Target, the putative glutamine amidotransferase MTH_191 of Methanothermobacter thermautotrophicus: CGIAGVVYKDGKLHSVGADMTRMLHALQHRGPDSAGFAIYGGLGLEENDYLLNIEVKDKPGLLDMVKETVELVSPIGSDEVIPSVENHIIYRCRITLESFSQLKPLIMDIDSIDDVIVLNGSHSFEMIKDVGSVLEIADRYDTWSKKGTHAIGHTRFSTESIVDRYHAHPFQSYIIPDITVVHNGQITNYWKIREPLERKGHIFETNNDTECIVHYVADKLASGYSLEEALEQSVKDMDGPFSYIVGTPQGVGIAKDQLGLRPGVMAENDEVFAVASEEVSLREVMDTSEVEQISPGEVRVYEI

Starting nanobody, numbered sequentially along the chain: EVQLVESGGGLVQPGGSLRLSCAASGFTFSSYAMAWYRQAPGKGRELVAGISYGGSTDYADSVKGRFTISRDNAKNTLYLQMNSLRPEDTAVYYCAARIWTHSGYSDYWGQGTLVTVSS

In silico complex, binder last:
Amino acid sequence: CGIAGVVYKDGKLHSVGADMTRMLHALQHRGPDSAGFAIYGGLGLEENDYLLNIEVKDKPGLLDMVKETVELVSPIGSDEVIPSVENHIIYRCRITLESFSQLKPLIMDIDSIDDVIVLNGSHSFEMIKDVGSVLEIADRYDTWSKKGTHAIGHTRFSTESIVDRYHAHPFQSYIIPDITVVHNGQITNYWKIREPLERKGHIFETNNDTECIVHYVADKLASGYSLEEALEQSVKDMDGPFSYIVGTPQGVGIAKDQLGLRPGVMAENDEVFAVASEEVSLREVMDTSEVEQISPGEVRVYEI
Amino acid sequence: EVQLVESGGGLVQPGGSLRLSCAASGFTFSSYAMAWYRQAPGKGRELVAGISYGGSTDYADSVKGRFTISRDNAKNTLYLQMNSLRPEDTAVYYCAARIWTHSGYSDYWGQGTLVTVSS
Repeated sequence: CGIAGVVYKDGKLHSVGADMTRMLHALQHRGPDSAGFAIYGGLGLEENDYLLNIEVKDKPGLLDMVKETVELVSPIGSDEVIPSVENHIIYRCRITLESFSQLKPLIMDIDSIDDVIVLNGSHSFEMIKDVGSVLEIADRYDTWSKKGTHAIGHTRFSTESIVDRYHAHPFQSYIIPDITVVHNGQITNYWKIREPLERKGHIFETNNDTECIVHYVADKLASGYSLEEALEQSVKDMDGPFSYIVGTPQGVGIAKDQLGLRPGVMAENDEVFAVASEEVSLREVMDTSEVEQISPGEVRVYEI
Repeated sequence: EVQLVESGGGLVQPGGSLRLSCAASGFTFSSYAMAWYRQAPGKGRELVAGISYGGSTDYADSVKGRFTISRDNAKNTLYLQMNSLRPEDTAVYYCAARIWTHSGYSDYWGQGTLVTVSS
């Protein structure tokens, strides 16, 4: 697995979709499995608008049921259908809610429809995740043209027998808006971390340890921690070999386990910060001879 | 728009009690930690008490055992019960939250409510 992140410090729109596509492609060493993107800052949505990202089996009448369900809560603004593999389409639509608190209940209503899975809903970032190679996904969703201020991404090059879109990174928590995580490695005590979060009302959709990370970080932020404090505490509480990148509306954060067993490099200049599993990925967005290894137990936060 | 509106301040004699309330709107109240701060004349603002979104509390040493912070998520209201008041508790009391909105992480404050402890 490979992870990557890029941040433009000036807070202006840049071709971060193209940047992340090149960074992830450089990390993908053989035949495709899946890739995922969270691209922040470029959606340009009005204050109460959200983008829903829905996997729908390609069969007659099902998309209409999805639209009818959405329309009970909100008129549908712009929308699109993206054909995908394995007899599915990806339906994306812009909606308007009275508050953020309406988002998760709507997602759960849509999820109750057989053969329909909501991949995410968001305001400040666009999530793209699918099965296939980085380049196939980039062409399918036109990641090359996506603009923003920062992005995080993940790629798998494993041959696991079953890969689906919902379990691909990034993962997202809905306790607070627009927090995403990509991860390389394993959280070996994730059940110890998960249990207290469930008692606080976090709803886990998977048994994936990366979902545990995003819920943990969201919990700390909701409890008044800064992002840096949340990440520092995570390094103390979580066991196992891991590196992760968290995306927020304001920037990115990275954390590496105390033993430093997973690869990670980063580079920075006055305009750009980049992090990746491998140096070849960083060089897609930054022309530099000064690349740092991420130190054991290191936490870094870059906010615009 | 996030709003925090305090009430319940006033003049009270030493040893007396007051209960402060903070009505919150414009965000999902139950998802965030809340706090009371105070600012005495000529002094900086200091944390009095905090309460996590899950109900865990923390207190400044100067008020432990005398003040109780609580929240009612159904009413979107934060409370501070202040007992055994002392003249040094005289201050403007502020309701505060650190809230993660669409545009990121921001601190929000109420306008404050004055508590005066004197004979």

All structures and binding changes described here are computed predictions, not measurements.

## Design 1: Y53S

Y53S trims a CDR2 tyrosine to serine. The starting nanobody, the current lead by default, cannot be placed reliably on the target, so Y53 has no assignable contacts. The variant's predicted affinity stays just as poor. It finds no convincing position either, and the edit is dropped.

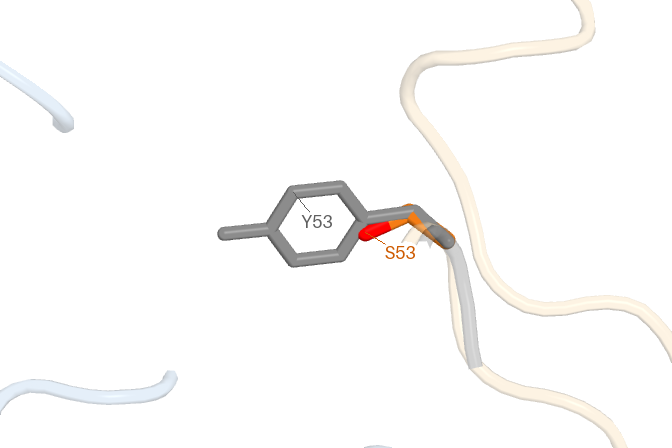
Y53S, with the old binder laid onto the new pose, the old side chain gray and the new one orange; target residues, blue in close-ups, are too distant to appear. Each close-up shows one of several predicted models, with close polar atoms joined by dashes; the text goes by what most predictions agree on, which may be fewer bonds.

## Design 2: A96V

A96V enlarges an alanine at the base of CDR3, also without assignable contacts. Benchmarked against the current lead, the variant ranks equally poorly for predicted binding. Its placement remains uncertain, and the lead is unchanged.

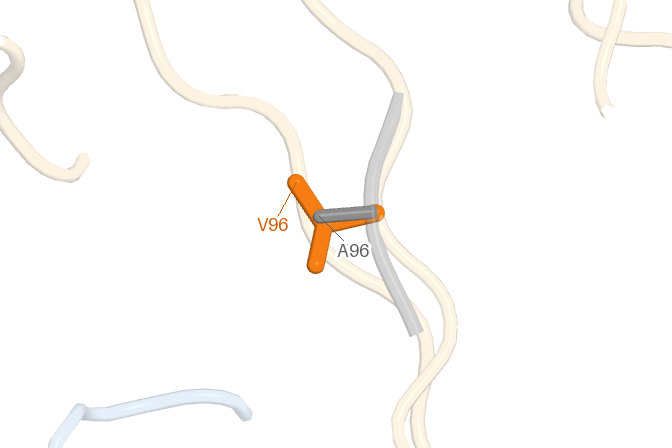
A96V, with the old binder laid onto the new pose and no target residue nearby.

## Design 3: D58N

D58N removes a negative charge from CDR2, whose target partners are still undefined. Against the current lead, predicted binding is a tie. Neither docks reliably, so there are no contacts to interpret, and D58 stays.

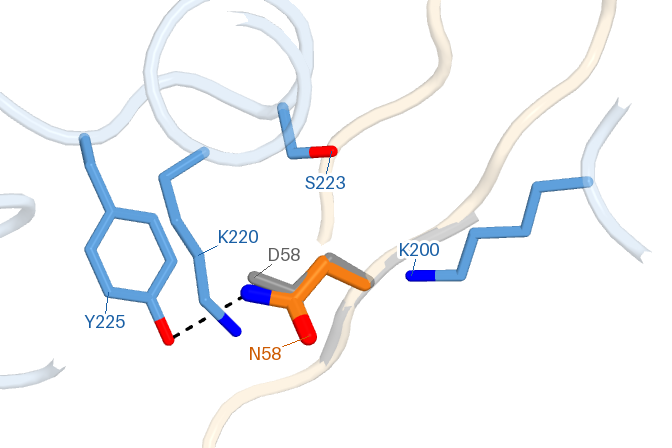
D58N near target K200, K220, S223 and Y225, with the old binder laid onto the new pose.

## Design 4: Y53S+S56N+A96V

Y53S+S56N+A96V joins two earlier edits with a serine-to-asparagine change in CDR2, none of the old residues having defined contacts. This binder is predicted to outbind the current lead by a wide margin, and replaces it.

The nanobody now takes a definite position. Its S53 grazes target A222, its N56 grazes target K200 and S223, and its V96 makes no lasting contact. Y53S and A96V achieved nothing singly, but S56N is untested alone, so the gain could reflect that edit or the combination.

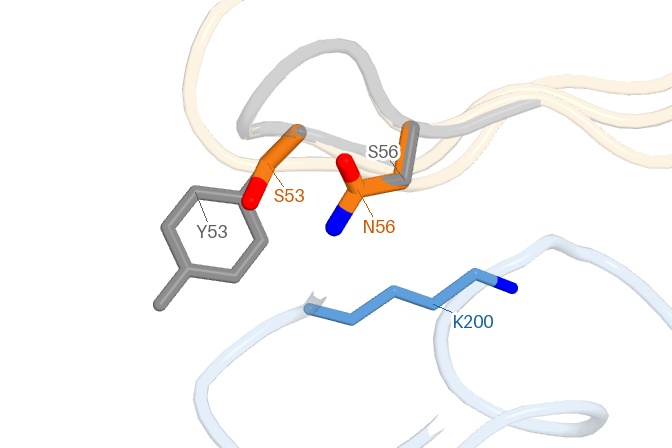
Y53S and S56N with target K200, the old binder laid onto the new pose.

## Design 5: A35S+D107S

A35S adds a hydroxyl to a CDR1 residue that brushes target G224, and D107S neutralizes a CDR3 residue with no steady contact. When both enter the current lead, predicted binding improves slightly, and they are carried forward.

Binder S35 still only brushes target G224, but binder H102 gains hydrogen bonds to target E47, H123 and S124. A close approach of like charges, binder D58 and target D219, disappears. So do the backbone hydrogen bond from binder I51 to target S223 and the salt bridge from binder R98 to target E229. The small net gain may come from the interface resettling.

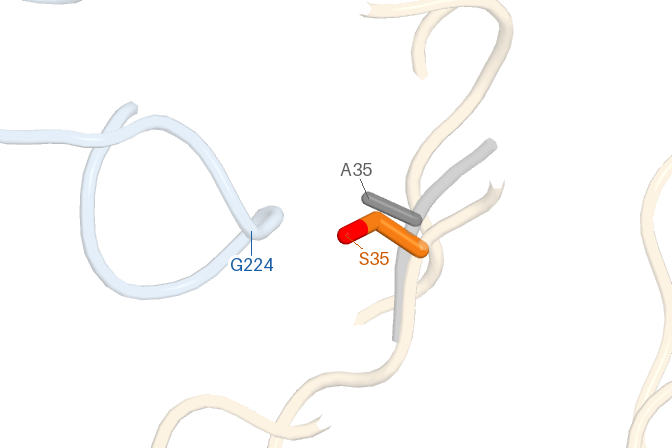
A35S beside target G224.

## Design 6: S31D+A33V+S53T

S31D+A33V+S53T alters CDR1 and CDR2. Binder A33 lightly touches target L221 through G224, while binder S31 and S53 have no steady partners. There is reason to expect that these edits make binding neither stronger nor weaker, so the lead stands.

The new V33 rests against target A222 and S223, and the other two positions remain unengaged. Binder R98 loses its packing against target Y225, which may cancel any benefit.

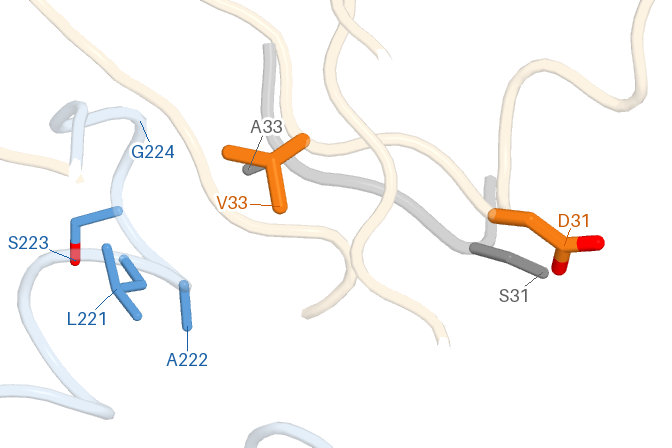
A33V and S31D with target L221, A222, S223 and G224.

## Design 7: S53T+G54S+S107Q

S53T+G54S+S107Q enlarges three loop residues that lack steady target contacts. The variant's predicted affinity is about the same as the current lead's, and it is not adopted.

Of the new residues, only T53 reaches the target, grazing A222. Elsewhere, binder I51 regains its backbone bond to target S223, and binder N56 and W100 press against target K200 and L227, respectively. Losing the hydrogen bond from binder H102 to target H123 may offset these additions.

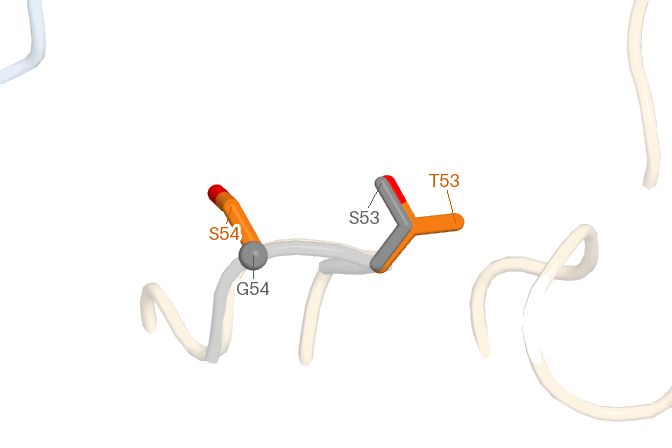
S53T and G54S, with no target residue close enough to show.

## Design 8: N56W+W100V+H102Q

N56W+W100V+H102Q changes three interface residues. Binder N56 grazes target K200, and binder W100 lies against target I176 and L221. Binder H102 nestles against target E47, Y50 and H123, held by its hydrogen bonds. Benchmarked against the current lead, the variant ranks lower for predicted binding and is discarded.

The new W56 packs against target K200, but binder V100 keeps only target I176. Binder Q102 hydrogen-bonds to target E47 and Y50, no longer to H123 or S124. Binder S35 and I51 gain hydrogen bonds, while R98 comes away from target Y225. A poorer CDR3 fit plausibly outweighs the gains, though no single edit can be blamed.

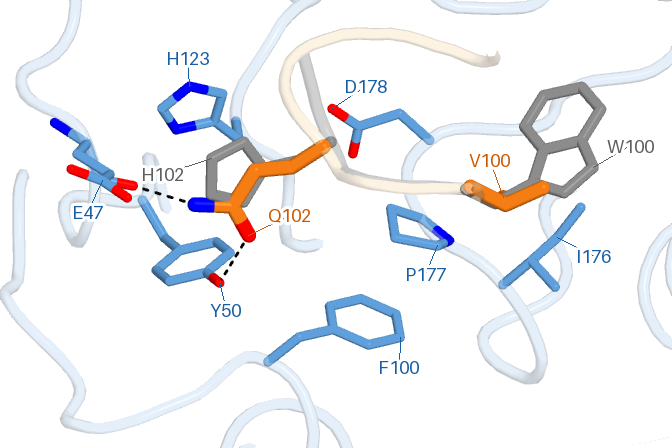
H102Q and W100V among target residues including E47, Y50, H123, I176 and P177.

## Design 9: G50N+H102S+Y105W

G50N+H102S+Y105W replaces a CDR2 glycine that skims target S223, the histidine bonded to target E47, H123 and S124, and a CDR3 tyrosine that packs and hydrogen-bonds with target Q250. In predicted binding, the advantage goes heavily to the current lead.

The variant can no longer be placed reliably. Serine may be too short to stand in for histidine, or either larger residue may crowd the interface, but these possibilities cannot be separated.

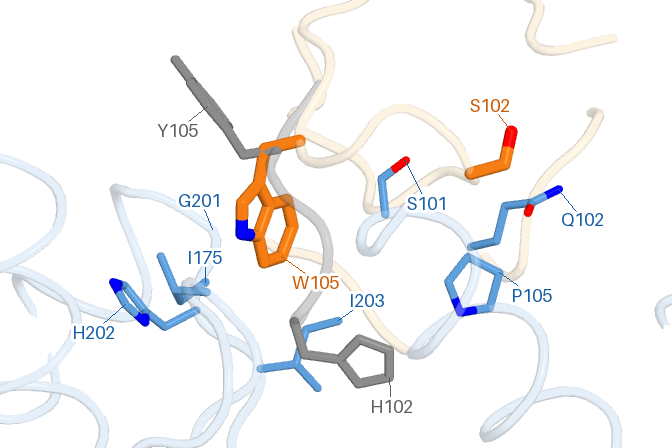
H102S and Y105W, with the old binder laid onto the new pose, near target residues including S101, Q102, I175 and H202.

## Design 10: S53T+A97T+S107Q

S53T+A97T+S107Q changes one CDR2 and two CDR3 residues, none in steady contact with the target. This binder is predicted to outbind the current lead slightly and takes its place.

The new side chains make no lasting contacts either, but binder S35 now sits against target G224 and hydrogen-bonds to its backbone. An indirect effect on loop shape is plausible, with no one edit isolated as the cause.

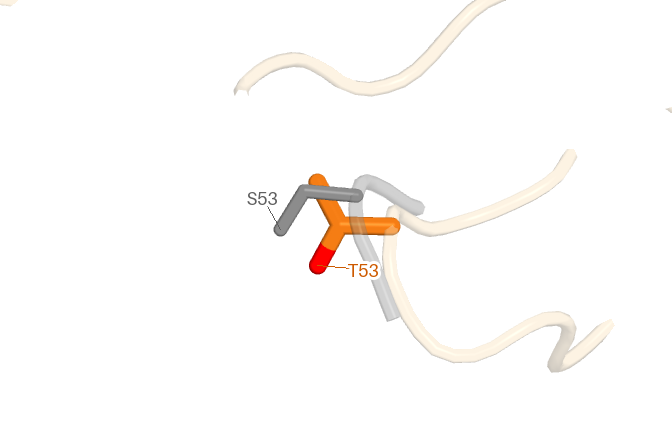
S53T, with no target residue within drawing range.

## Design 11: S52V

S52V puts a branched, nonpolar side chain in place of a CDR2 serine that lightly touches target A222 and S223. When it is introduced into the current lead, predicted binding is greatly weakened, so S52 stays.

Binder V52 presses on target S223, and binder H102 gains contact with target P177. However, binder S35 loses its hold on target G224, and framework L47 leaves target Y225. Valine probably takes up too much room here and shifts the neighboring binder surface.

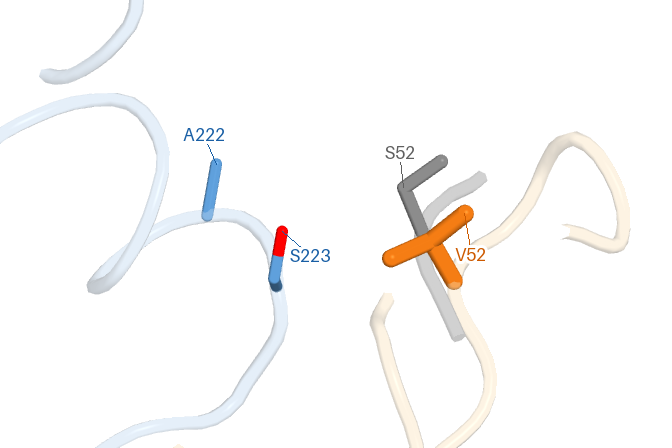
S52V beside target A222 and S223.

## Design 12: T97A+W100F

T97A+W100F reverts a noncontacting CDR3 threonine and shrinks the aromatic ring lying on target I176 and L221. Binding is expected to be neither stronger nor weaker, and the current lead remains.

Binder F100 covers both target residues, as valine did not, suggesting that a single ring suffices for this hydrophobic patch. Binder Y105 trades target E303 for I176, P177 and T248, and binder A33 loses its packing against target S223.

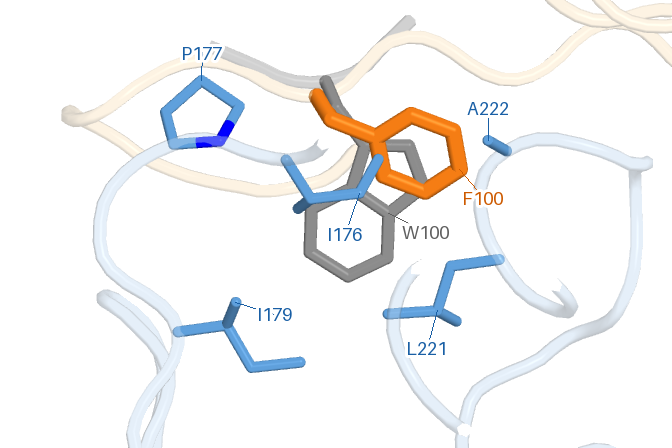
W100F with target I176, P177, I179, L221 and A222.

## Design 13: S31D+A33V+T97A

S31D+A33V+T97A changes two binder residues without steady contacts, along with A33, which rests on target S223. The variant's predicted affinity is essentially maintained, and the edits are not kept.

Binder V33 reaches target A222 as well as S223, while binder S35 loses its packing and hydrogen bond at target G224. One contact appears to substitute for another.

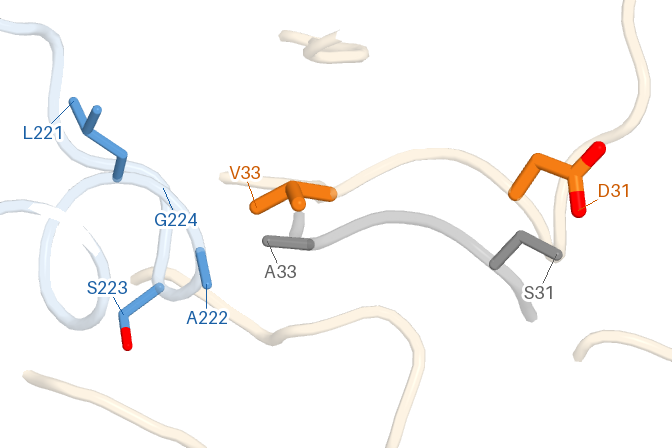
A33V and S31D with target L221 through G224.

## Design 14: T97A+I99Y

T97A+I99Y alters two CDR3 residues with no steady target partners. Benchmarked against the current lead, the variant ranks slightly lower for predicted binding and is set aside.

Neither new residue engages the target. Binder H102 exchanges its hydrogen bond to target H123 for contacts with target Y50 and D178, binder A33 slips off target S223, and binder D58 again nears target D219. The bulky tyrosine may disturb the loop, since the other designs carrying T97A tie.

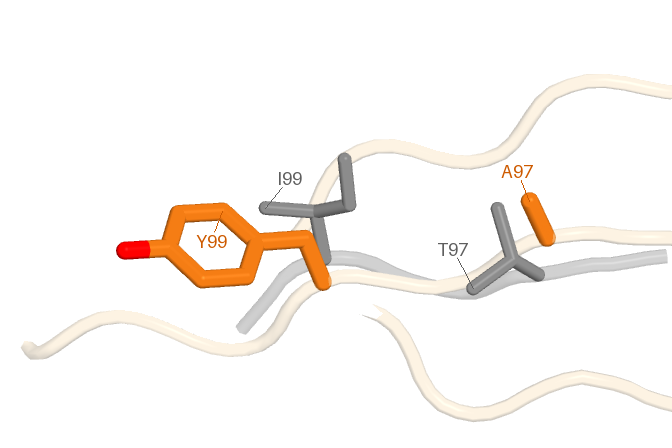
T97A and I99Y, with no target residue nearby.

## Design 15: A33I+T97A

A33I+T97A enlarges the CDR1 alanine resting on target S223 and reverts the noncontacting threonine. Against the current lead, predicted binding is roughly a tie, so the lead holds.

Like valine, binder I33 spans target A222 and S223. Binder S35 again lets go of target G224, and binder H102 stops packing against target E47, apparently balancing the added contact.

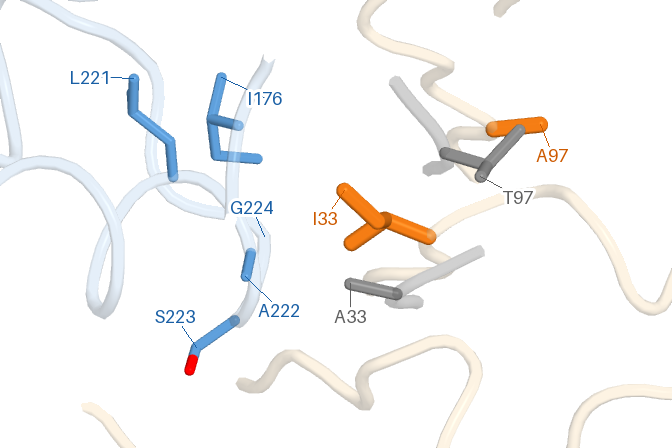
A33I and T97A with target I176 and L221 through G224.

## The resulting nanobody

Design 10 is the overall best, carrying A35S+Y53T+S56N+A96V+A97T+D107Q. It is predicted to bind far better than the start, with moderate confidence in the modelled interface.

Final sequence: EVQLVESGGGLVQPGGSLRLSCAASGFTFSSYAMSWYRQAPGKGRELVAGISTGGNTDYADSVKGRFTISRDNAKNTLYLQMNSLRPEDTAVYYCVTRIWTHSGYSQYWGQGTLVTVSS

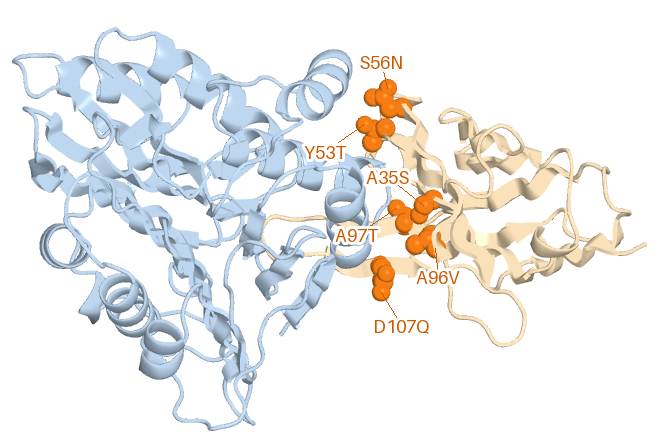
The final complex, with the target pale blue, the binder pale orange and side chains that differ from the start as orange spheres.

## What this target wants

The predictions favor a binder fitted closely around target K220 through E229. Binder D58 supplies an acid for a salt bridge to target K220 and hydrogen-bonds to target Y225, which binder L47 and R98 also pack against. Binder S35 and R98 donate hydrogen bonds to the target G224 backbone, and binder Y37 offers its hydroxyl to target E229.

In CDR3, they favor an aromatic residue at 100, tryptophan or phenylalanine, over target I176 and L221. Histidine at binder 102 provides both a ring and hydrogen bonds among target E47, Y50, H123 and S124, and tyrosine at binder 105 meets target Q250 and E303. These preferences rest on combined edits, as does the case for binder N56 and V96 with a small residue at 53.

Binder position 33 tolerates alanine, valine or isoleucine, with no predicted reward for extra bulk. The predictions argue most clearly for keeping serine rather than valine at binder 52, and more tentatively against tyrosine at 99 or replacing several CDR3 contact residues at once.